The target is a restriction endonuclease from the Bacillaceae, or possibly one domain of it. Enzymes of this class cut DNA.

Target sequence: MTLPFDQLTWREFERLCFYYFEAKGQKPKETGEGADGGIDLIIWNKEDNGHEAVQIKKYTKQQVDVRIIRELNTAKKNHKCMLARLITTSDISLAAMREADDNRIATNDKTWVQNKLLTWRDQEAKRLKYIK

The binder is a 77-residue minibinder with three helices.

Starting sequence: GKLSEEEEEKLKEKLEKLLEEGLEELEKAKSAKELEKIYKKYKKKAKKEFGDKEERYFARFNIIFLAAYELKLKEIQ

Co-folded model of the target and the binder:
């Protein structure tokens, strides 16, 4: 049995994240950079009153490593964002987690996707009266 | 390009109608095999209705319909 997000394309998963942030009032904006390793979304972070660069990595087997976090940190600066967030359908290595902490990059791994993002998706689908 | 308010409303109506039709078929299905057939059928229909041009509506259909498919599959199994 495959996980639900395994049946979504990368583009569809990005859209799911976009709709999530939109519903939370975080005013997501697509950067148009796509799968080239740049920033996928820019959102408003309400707690810190600033723009947050969001990179989305949809993986089936690959783990997020330190290199990905370092690239995100650089891309954040290039977009002149003070904040950054990584969202992934996979695990994040311990070294990558420490690198993210060191650079104040928030991380949402597959557990967050399953427990928060997909739960929200299901609630939204039920609210729209299409899946009773 | 940017769509007019009228064009956006027509696309929303198409999305709602297609979801209603597909969800109705999913509800009647009795087996995982039937569910998968219906899921693929409506994903193909949505691609024809929205294509690459109306990606936002195609993606929204797929996200919601996948959720409905998975919820129904869980009920059957």
């Amino acid at each position: 049995m495959t996980l639900p997000f395994d049946q979504l394309t990368w583009r569809e998963f990005e859209r799911l994240c976009f709709y999530y942030f939109e519903a939370k009032g975080q005013k997501p904006k697509e950067t148009g950079e796509g799968a080239d390793g740049g920033i996928d979304l820019i959102i408003w972070n309400k707690e810190d009153n600033g723009h947050e660069a969001v990179q989305i990595k949809k993986y089936t087997k690959q783990q997020v490593d330190v290199r990905i976090i370092r690239e995100l940190n650089t891309a954040k600066k290039n977009h002149k964002c003070m904040l950054a967030r990584l969202i992934t359908t996979s695990d994040i290595s311990l070294a990558a987690m420490r690198e993210a902490d060191d650079n104040r990059i928030a991380t949402n791994d597959k557990t967050w996707v399953q427990n928060k993002l997909l739960t929200w998706r299901d609630q939204e689908a039920k609210r729209l009266k299409y899946i009773k | 390009g940017k769509l007019s308010e009228e064009e956006e409303e027509k696309l929303k109506e198409k999305l709602e109608k297609l979801l209603e039709e597909g969800l109705e078929e999913l509800e009647k299905a009795k087996s995982a095999k039937e569910l998968e057939k219906i899921y693929k059928k409506y994903k193909k229909k949505a691609k024809k209705e929205f294509g690459d041009k109306e990606e936002r509506y195609f993606a929204r259909f797929n996200i919601i319909f996948l959720a409905a498919y998975e919820l129904k599959l869980k009920e059957i199994q």

The site on the target is largely helical. One stretch supplies Arg11, Glu12, Arg15, Leu16 and Tyr19, with Gln7 and Leu8 in a nearby loop, and another runs from Arg121 to the end of the chain. The starting binder meets this mix of charged and nonpolar side chains with helix 3.

All structures and outcomes here are model predictions, and none has been tested experimentally. Each design is made from, and compared with, the best one so far, called the parent sequence. Substitutions always refer to the binder.

## Design 1

Glu16Leu is inferior by the score. The original glutamate, in helix 1, has no stable contact with the target, yet with leucine the complex cannot be modelled with confidence. The contacts do not explain this, and the parent sequence stays.

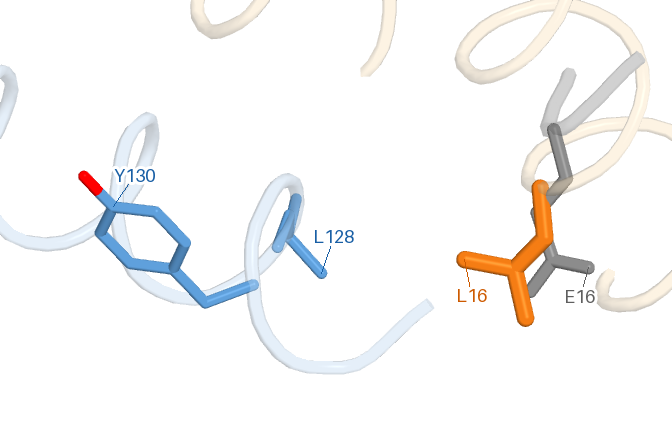
Glu16Leu near target Leu128 and Tyr130, with the old side chain in gray, the new one in orange and target residues in blue. The close-ups each come from a single predicted structure, whose polar contacts are dashed; only those that persist from model to model count as bonds in the text.

## Design 2

Glu16Leu/Glu55Tyr leaves computed binding about level. Position 16 makes no lasting contact either way. In helix 3, Glu55 forms a salt bridge with target Arg11, whereas tyrosine lies against target Arg11 and Arg15 and hydrogen-bonds to the backbone of target Glu12. Since Glu16Leu alone is inferior, these new contacts may compensate for it. Neither substitution is kept.

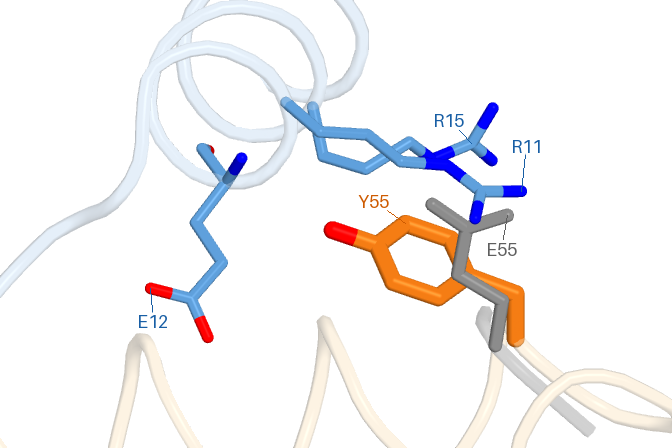
Glu55Tyr with target Arg11, Glu12 and Arg15.

## Design 3

With Glu6Ala, the score is essentially unchanged. The glutamate sits in helix 1, away from the target, so it has no contact to lose. The variant's placement is uncertain, however, and it is not adopted.

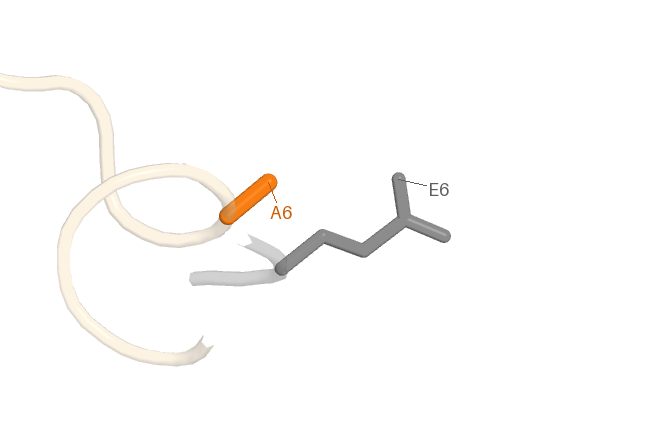
Glu6Ala, with no target residue close enough to draw.

## Design 4

Computed binding goes down with Glu16Phe/Glu20Tyr/Ala67Lys. Neither helix 1 glutamate has a steady partner, but Ala67 in helix 3 rests against target Arg121. Lysine there could bring crowding and charge repulsion, although no reliable structure emerges and the two aromatic residues could also be responsible. All three are dropped.

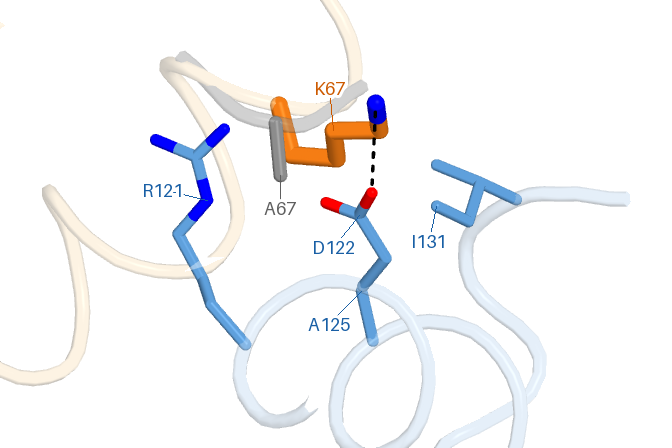
Ala67Lys with target Arg121, Asp122, Ala125 and Ile131.

## Design 5

Arg56Pro/Ala59Leu is superior by the score. In helix 3, proline gives up the arginine's contact with target Arg15 but preserves the backbone hydrogen bond to target Tyr19. Ala59 reaches only target Arg15, while leucine also reaches target Arg11 and Glu12.

Long charged side chains have hydrocarbon stems that a leucine can cover, and removing Arg56 may ease repulsion from the target's arginines. Either effect could contribute. The pair enters the parent sequence.

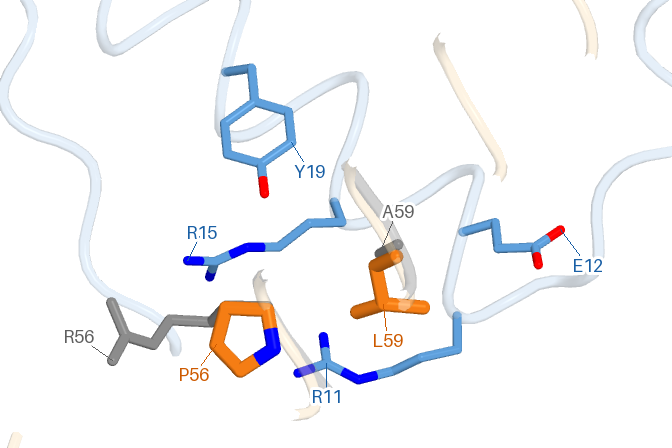
Ala59Leu and Arg56Pro with target Arg11, Glu12, Arg15 and Tyr19.

## Design 6

Arg60Lys makes computed binding go up. Both residues at this helix 3 position are positively charged, and both lie against target Tyr19. The slimmer lysine may fit more easily beside the ring, but the contacts reveal no difference. Lys60 is carried forward.

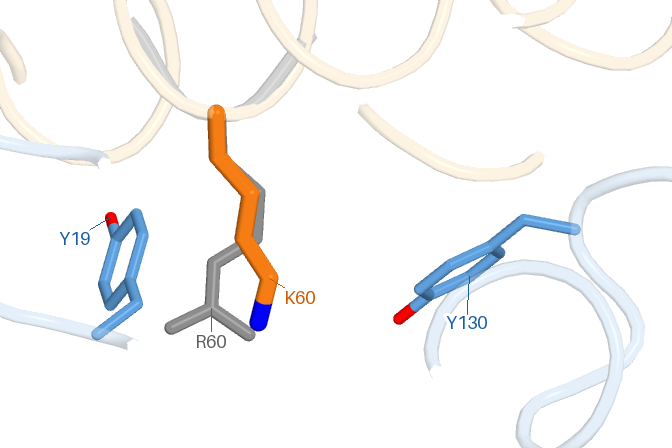
Arg60Lys with target Tyr19 and Tyr130.

## Design 7

Leu26Phe/Ile64Leu proves inferior to the parent sequence. Position 26 in helix 1 stays clear of the target, while position 64 in helix 3 trades target Tyr130 for Leu128. The cost could come from that exchange or from accommodating a larger ring within the binder. Both substitutions are discarded.

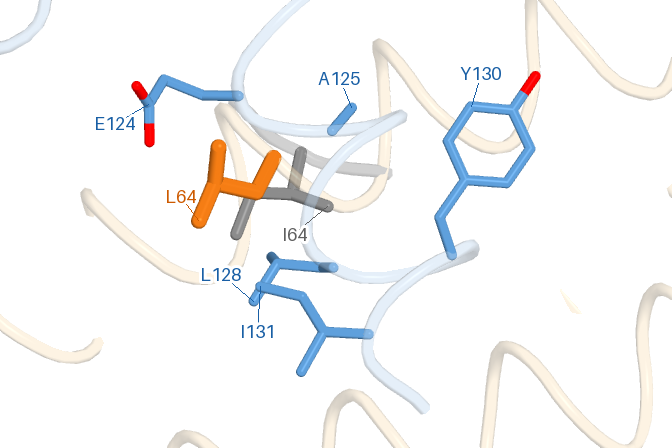
Ile64Leu with target Glu124, Ala125, Leu128, Tyr130 and Ile131.

## Design 8

For Leu23Val, computed binding goes up. This helix 1 residue only grazes target Tyr130 and Ile131, before and after, so the contacts give no clear reason. A shorter side chain might leave more room for the target's tail. Val23 joins the parent sequence.

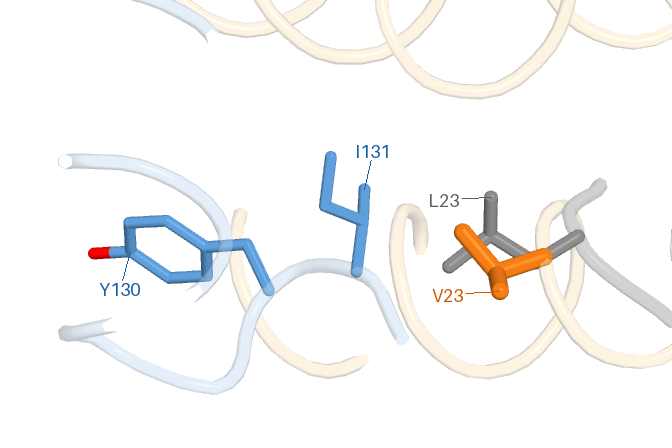
Leu23Val with target Tyr130 and Ile131.

## Design 9

Ile63Phe is far inferior by the score. Ile63 sits at the center of the helix 3 interface, touching target Glu12, Arg15, Leu16, Tyr19 and Arg121. Phenylalanine is also hydrophobic, but its rigid ring is probably too large for so enclosed a space. The model finds no convincing placement for the variant, and isoleucine stays.

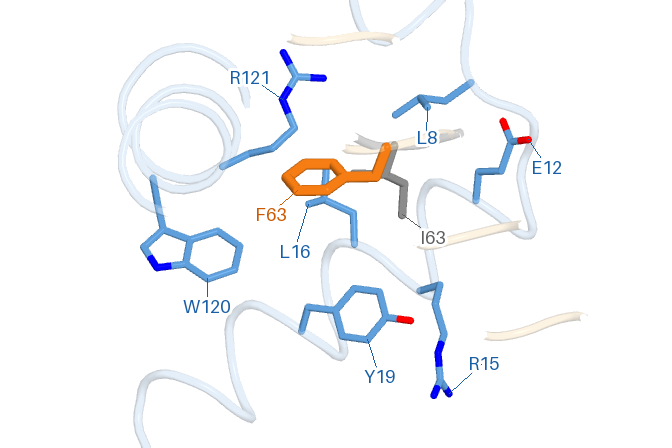
Ile63Phe laid onto the parent's pose, among target Leu8, Glu12, Arg15, Leu16, Tyr19, Trp120 and Arg121.

## Design 10

Computed binding goes down sharply with Ile64Gly. Removing the side chain abolishes its contact with target Tyr130, and the binder's Glu16, which touches that tyrosine in the current parent, loses it too. Glycine probably both leaves a gap and makes helix 3 more flexible. Ile64 is retained.

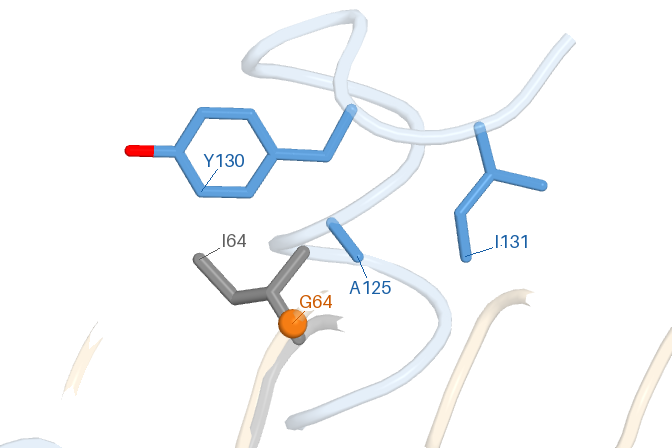
Ile64Gly with target Ala125, Tyr130 and Ile131.

## Design 11

Glu16Asn/Glu55Thr/Leu66Phe comes out inferior by the score. Asn16 loses target Tyr130, and Thr55 loses the salt bridge to target Arg11. In helix 3, Leu66 touches target Gln7 and Leu8, but phenylalanine keeps only Gln7.

The binder also shifts. Its Leu19 and Val23 meet target Leu128, and its Glu27 meets target Lys129. Meanwhile, its Leu19 and Ile64 leave target Tyr130, and its Asn62 no longer lies against target Glu12. The losses apparently outweigh the gains, though no single substitution can be blamed. The parent sequence stands.

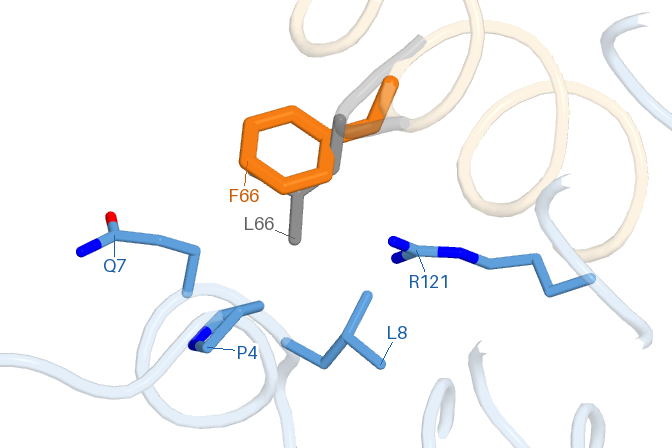
Leu66Phe with target Pro4, Gln7, Leu8 and Arg121.

## Design 12

With Leu19Ile/Leu59Gly/Leu66Phe, computed binding goes down steeply. All three leucines engage the target: 19 at Tyr130, 59 at Arg11, Glu12 and Arg15, and 66 at Gln7 and Leu8. Glycine's lack of a side chain is a plausible cause, but the variant has no dependable structure and the effects cannot be separated. The leucines remain.

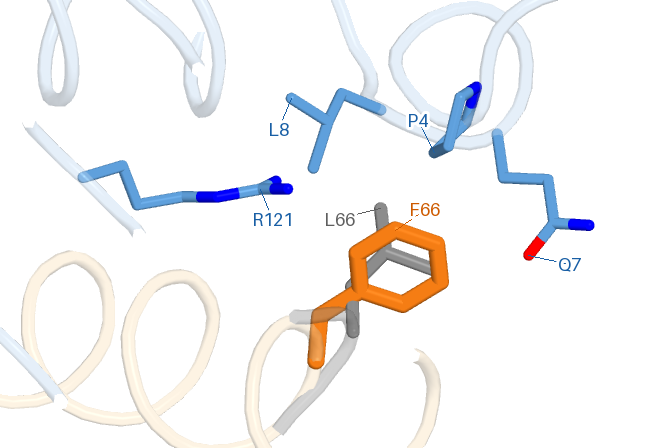
Leu66Phe beside target Pro4, Gln7, Leu8 and Arg121.

## Design 13

By the score, Ile63Arg is far inferior. It puts a long, positive side chain where isoleucine nestles against target Leu16 and Tyr19, between Arg15 and Arg121, and the complex is no longer confidently predicted. Together with the phenylalanine result, this suggests a need for a compact, nonpolar residue. Ile63 stays.

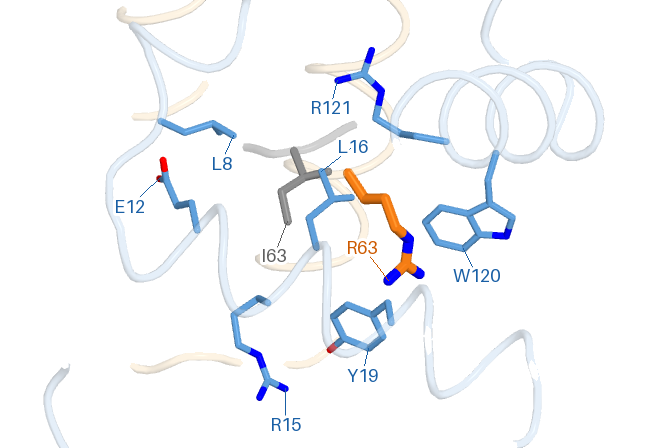
Ile63Arg among target Leu8, Glu12, Arg15, Leu16, Tyr19, Trp120 and Arg121.

## Design 14

Glu5Lys/Glu20Val/Leu71Ile makes computed binding go up. Position 5 remains off the interface. Val20 gains a contact with target Ile131 that the glutamate lacks, while position 71 in helix 3 moves from target Ile131 to Asp122 and Lys126.

The pose changes as well. The binder's Glu16 moves from target Tyr130 to Ile131, its Leu19 leaves Tyr130 and joins its Val23 on target Leu128, and its Leu59 loses target Glu12. Better hydrophobic contact between helix 1 and the target's tail may explain the gain, but the credit belongs to the set. All three enter the parent sequence.

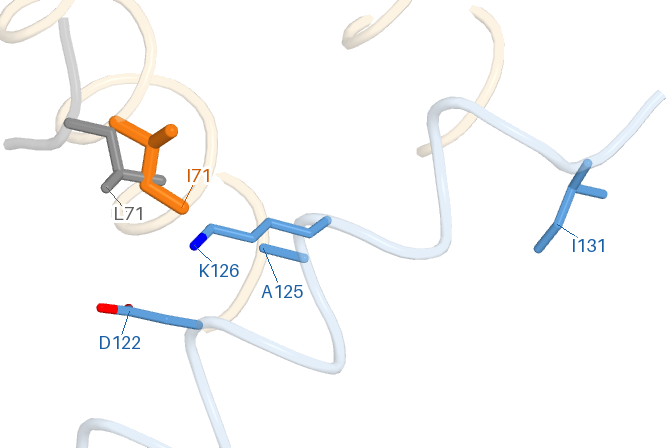
Leu71Ile with target Asp122, Ala125, Lys126 and Ile131.

## Design 15

Glu16Ile/Glu55Tyr/Lys60Val is far inferior by the score. In the parent, Glu16 touches target Ile131, Glu55 pairs with target Arg11, and Lys60 lies against target Tyr19. The variant cannot be placed reliably. Tyr55 appears tolerable in design 2, which casts some suspicion on the two β-branched residues, but the parent has changed since then. None is kept.

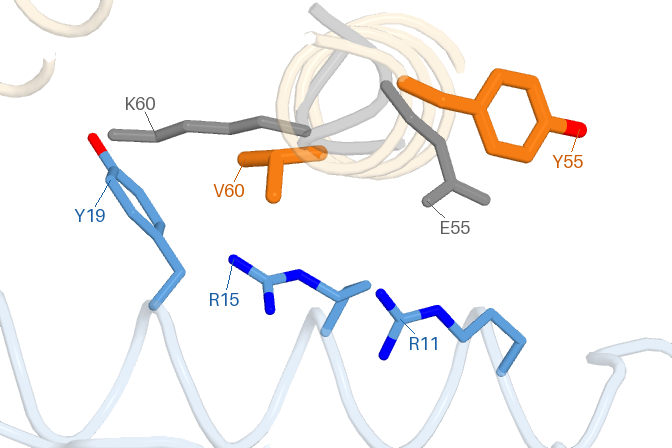
Lys60Val and Glu55Tyr with target Arg11, Arg15 and Tyr19.

## Design 16

Leu19Phe/Glu55Asp/Leu59Trp brings a large drop in computed binding. Aromatic rings replace the leucines that fit against target Leu128 and against target Arg11 and Arg15, while aspartate shortens the acid that reaches Arg11. Crowding or a weakened salt bridge could contribute, but no trustworthy structure is available to check. The parent sequence is unchanged.

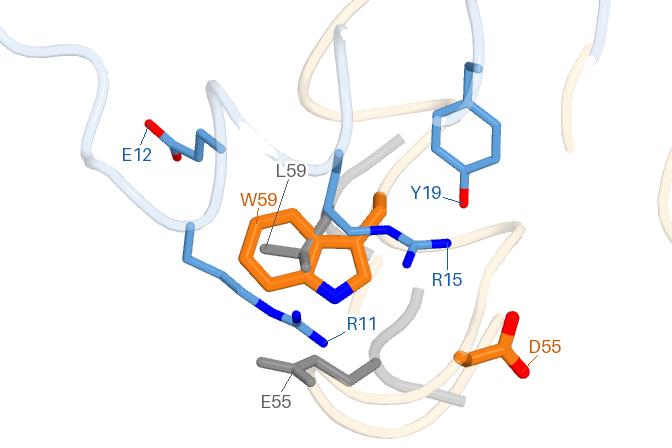
Leu59Trp and Glu55Asp with target Arg11, Glu12, Arg15 and Tyr19.

## Design 17

Ile64Leu, this time alone, scores about the same as the parent sequence. Its contact moves from target Ala125 to Glu124, and the binder's Leu59 regains target Glu12. Either aliphatic residue seems adequate here. That points toward Leu26Phe as the liability in design 7, although the pose differs there. Ile64 stays.

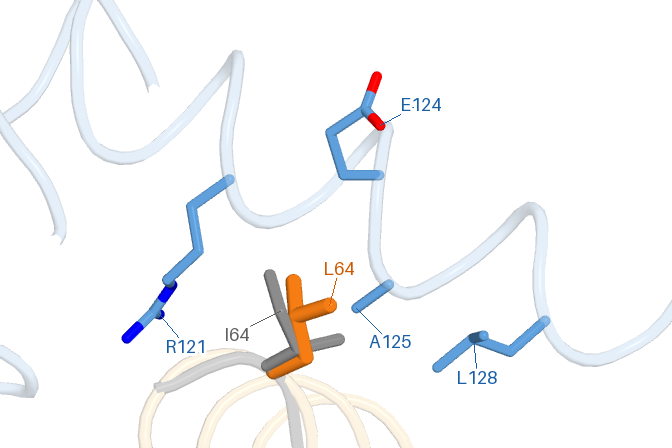
Ile64Leu with target Arg121, Glu124, Ala125 and Leu128.

## Design 18

Leu35Val makes little difference to computed binding. Neither side chain at this helix 2 position engages the target, and the binder appears to tolerate the smaller one. It is not carried forward.

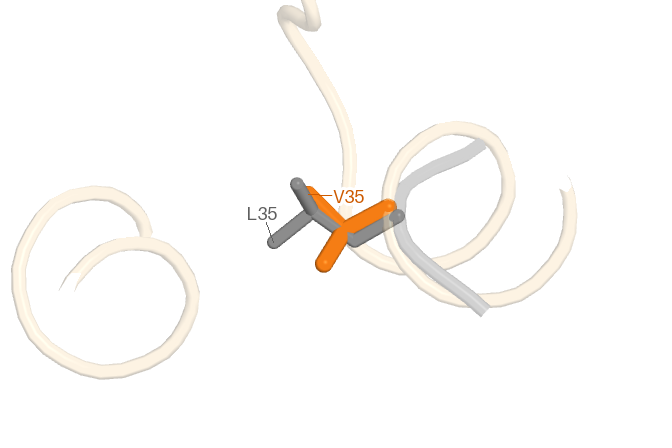
Leu35Val, with no target residue near enough to show.

## Design 19

Glu27Gln/Leu59Phe/Lys60Arg is far inferior by the score. Gln27 in helix 1 still touches target Lys129, but without a complementary charge. Phe59 adds target Glu12 to Arg11 and Arg15, and Arg60 keeps target Tyr19 while forming a salt bridge with target Glu22.

Elsewhere, the binder's Glu16 loses target Ile131, its Ile63 loses target Tyr19, and its Leu66 loses target Gln7. The bulkier residues may gain local contacts at the expense of the overall fit, and Arg60 also reverses the gain of design 6. The set is dropped.

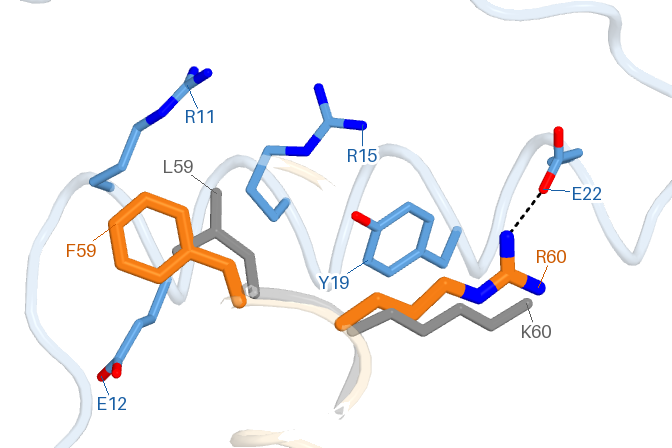
Leu59Phe and Lys60Arg with target Arg11, Glu12, Arg15, Tyr19 and Glu22.

## What the target wants from a binder

The best sequence is design 14, carrying Glu5Lys/Glu20Val/Leu23Val/Arg56Pro/Ala59Leu/Arg60Lys/Leu71Ile. It is far superior to the start by the score, and its interface is predicted with confidence.

Final sequence: GKLSKEEEEKLKEKLEKLLVEGVEELEKAKSAKELEKIYKKYKKKAKKEFGDKEEPYFLKFNIIFLAAYEIKLKEIQ

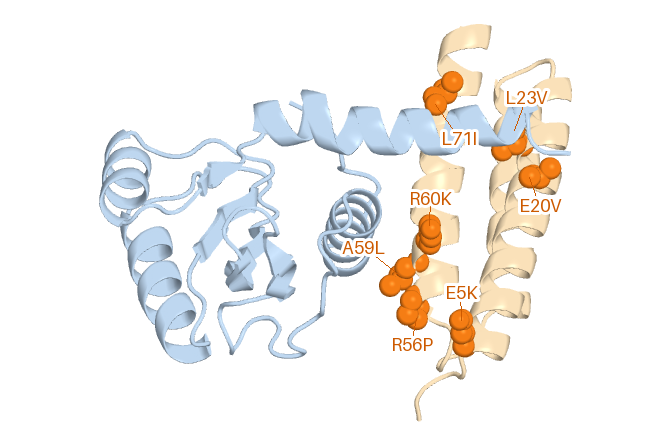
The whole final complex, with the target in pale blue, the binder in pale orange and side chains that differ from the start as orange spheres.

The predictions favor a row of modestly sized, nonpolar side chains along helix 3. The clearest preference is for Ile63, against target Leu16, Tyr19 and their charged neighbors. Position 64 needs substance, with isoleucine and leucine about equal. Leu59 covers target Arg11 and Arg15, Leu66 meets the target's Gln7 and Leu8, and the small Ala67 fits against target Arg121, although these three are changed only in combinations.

Around this core, lysine is favored over arginine at position 60, beside target Tyr19, which also hydrogen-bonds to the backbone of Pro56. The best design pairs Glu55 with target Arg11, Asn62 with target Glu12 and Glu70 with target Arg121, though the last two binder positions are never varied. Helix 1 adds a second patch, with Leu19, Val20 and Val23 on target Leu128 and Ile131, flanked by Glu16 and Glu27.

The predictions argue most strongly against a large ring or positive charge at position 63 and glycine at 64. More tentatively, they disfavor glycine or aromatics at 59, phenylalanine at 66 and replacing Glu16. Overall, they favor side chains that fit closely without disturbing neighboring contacts.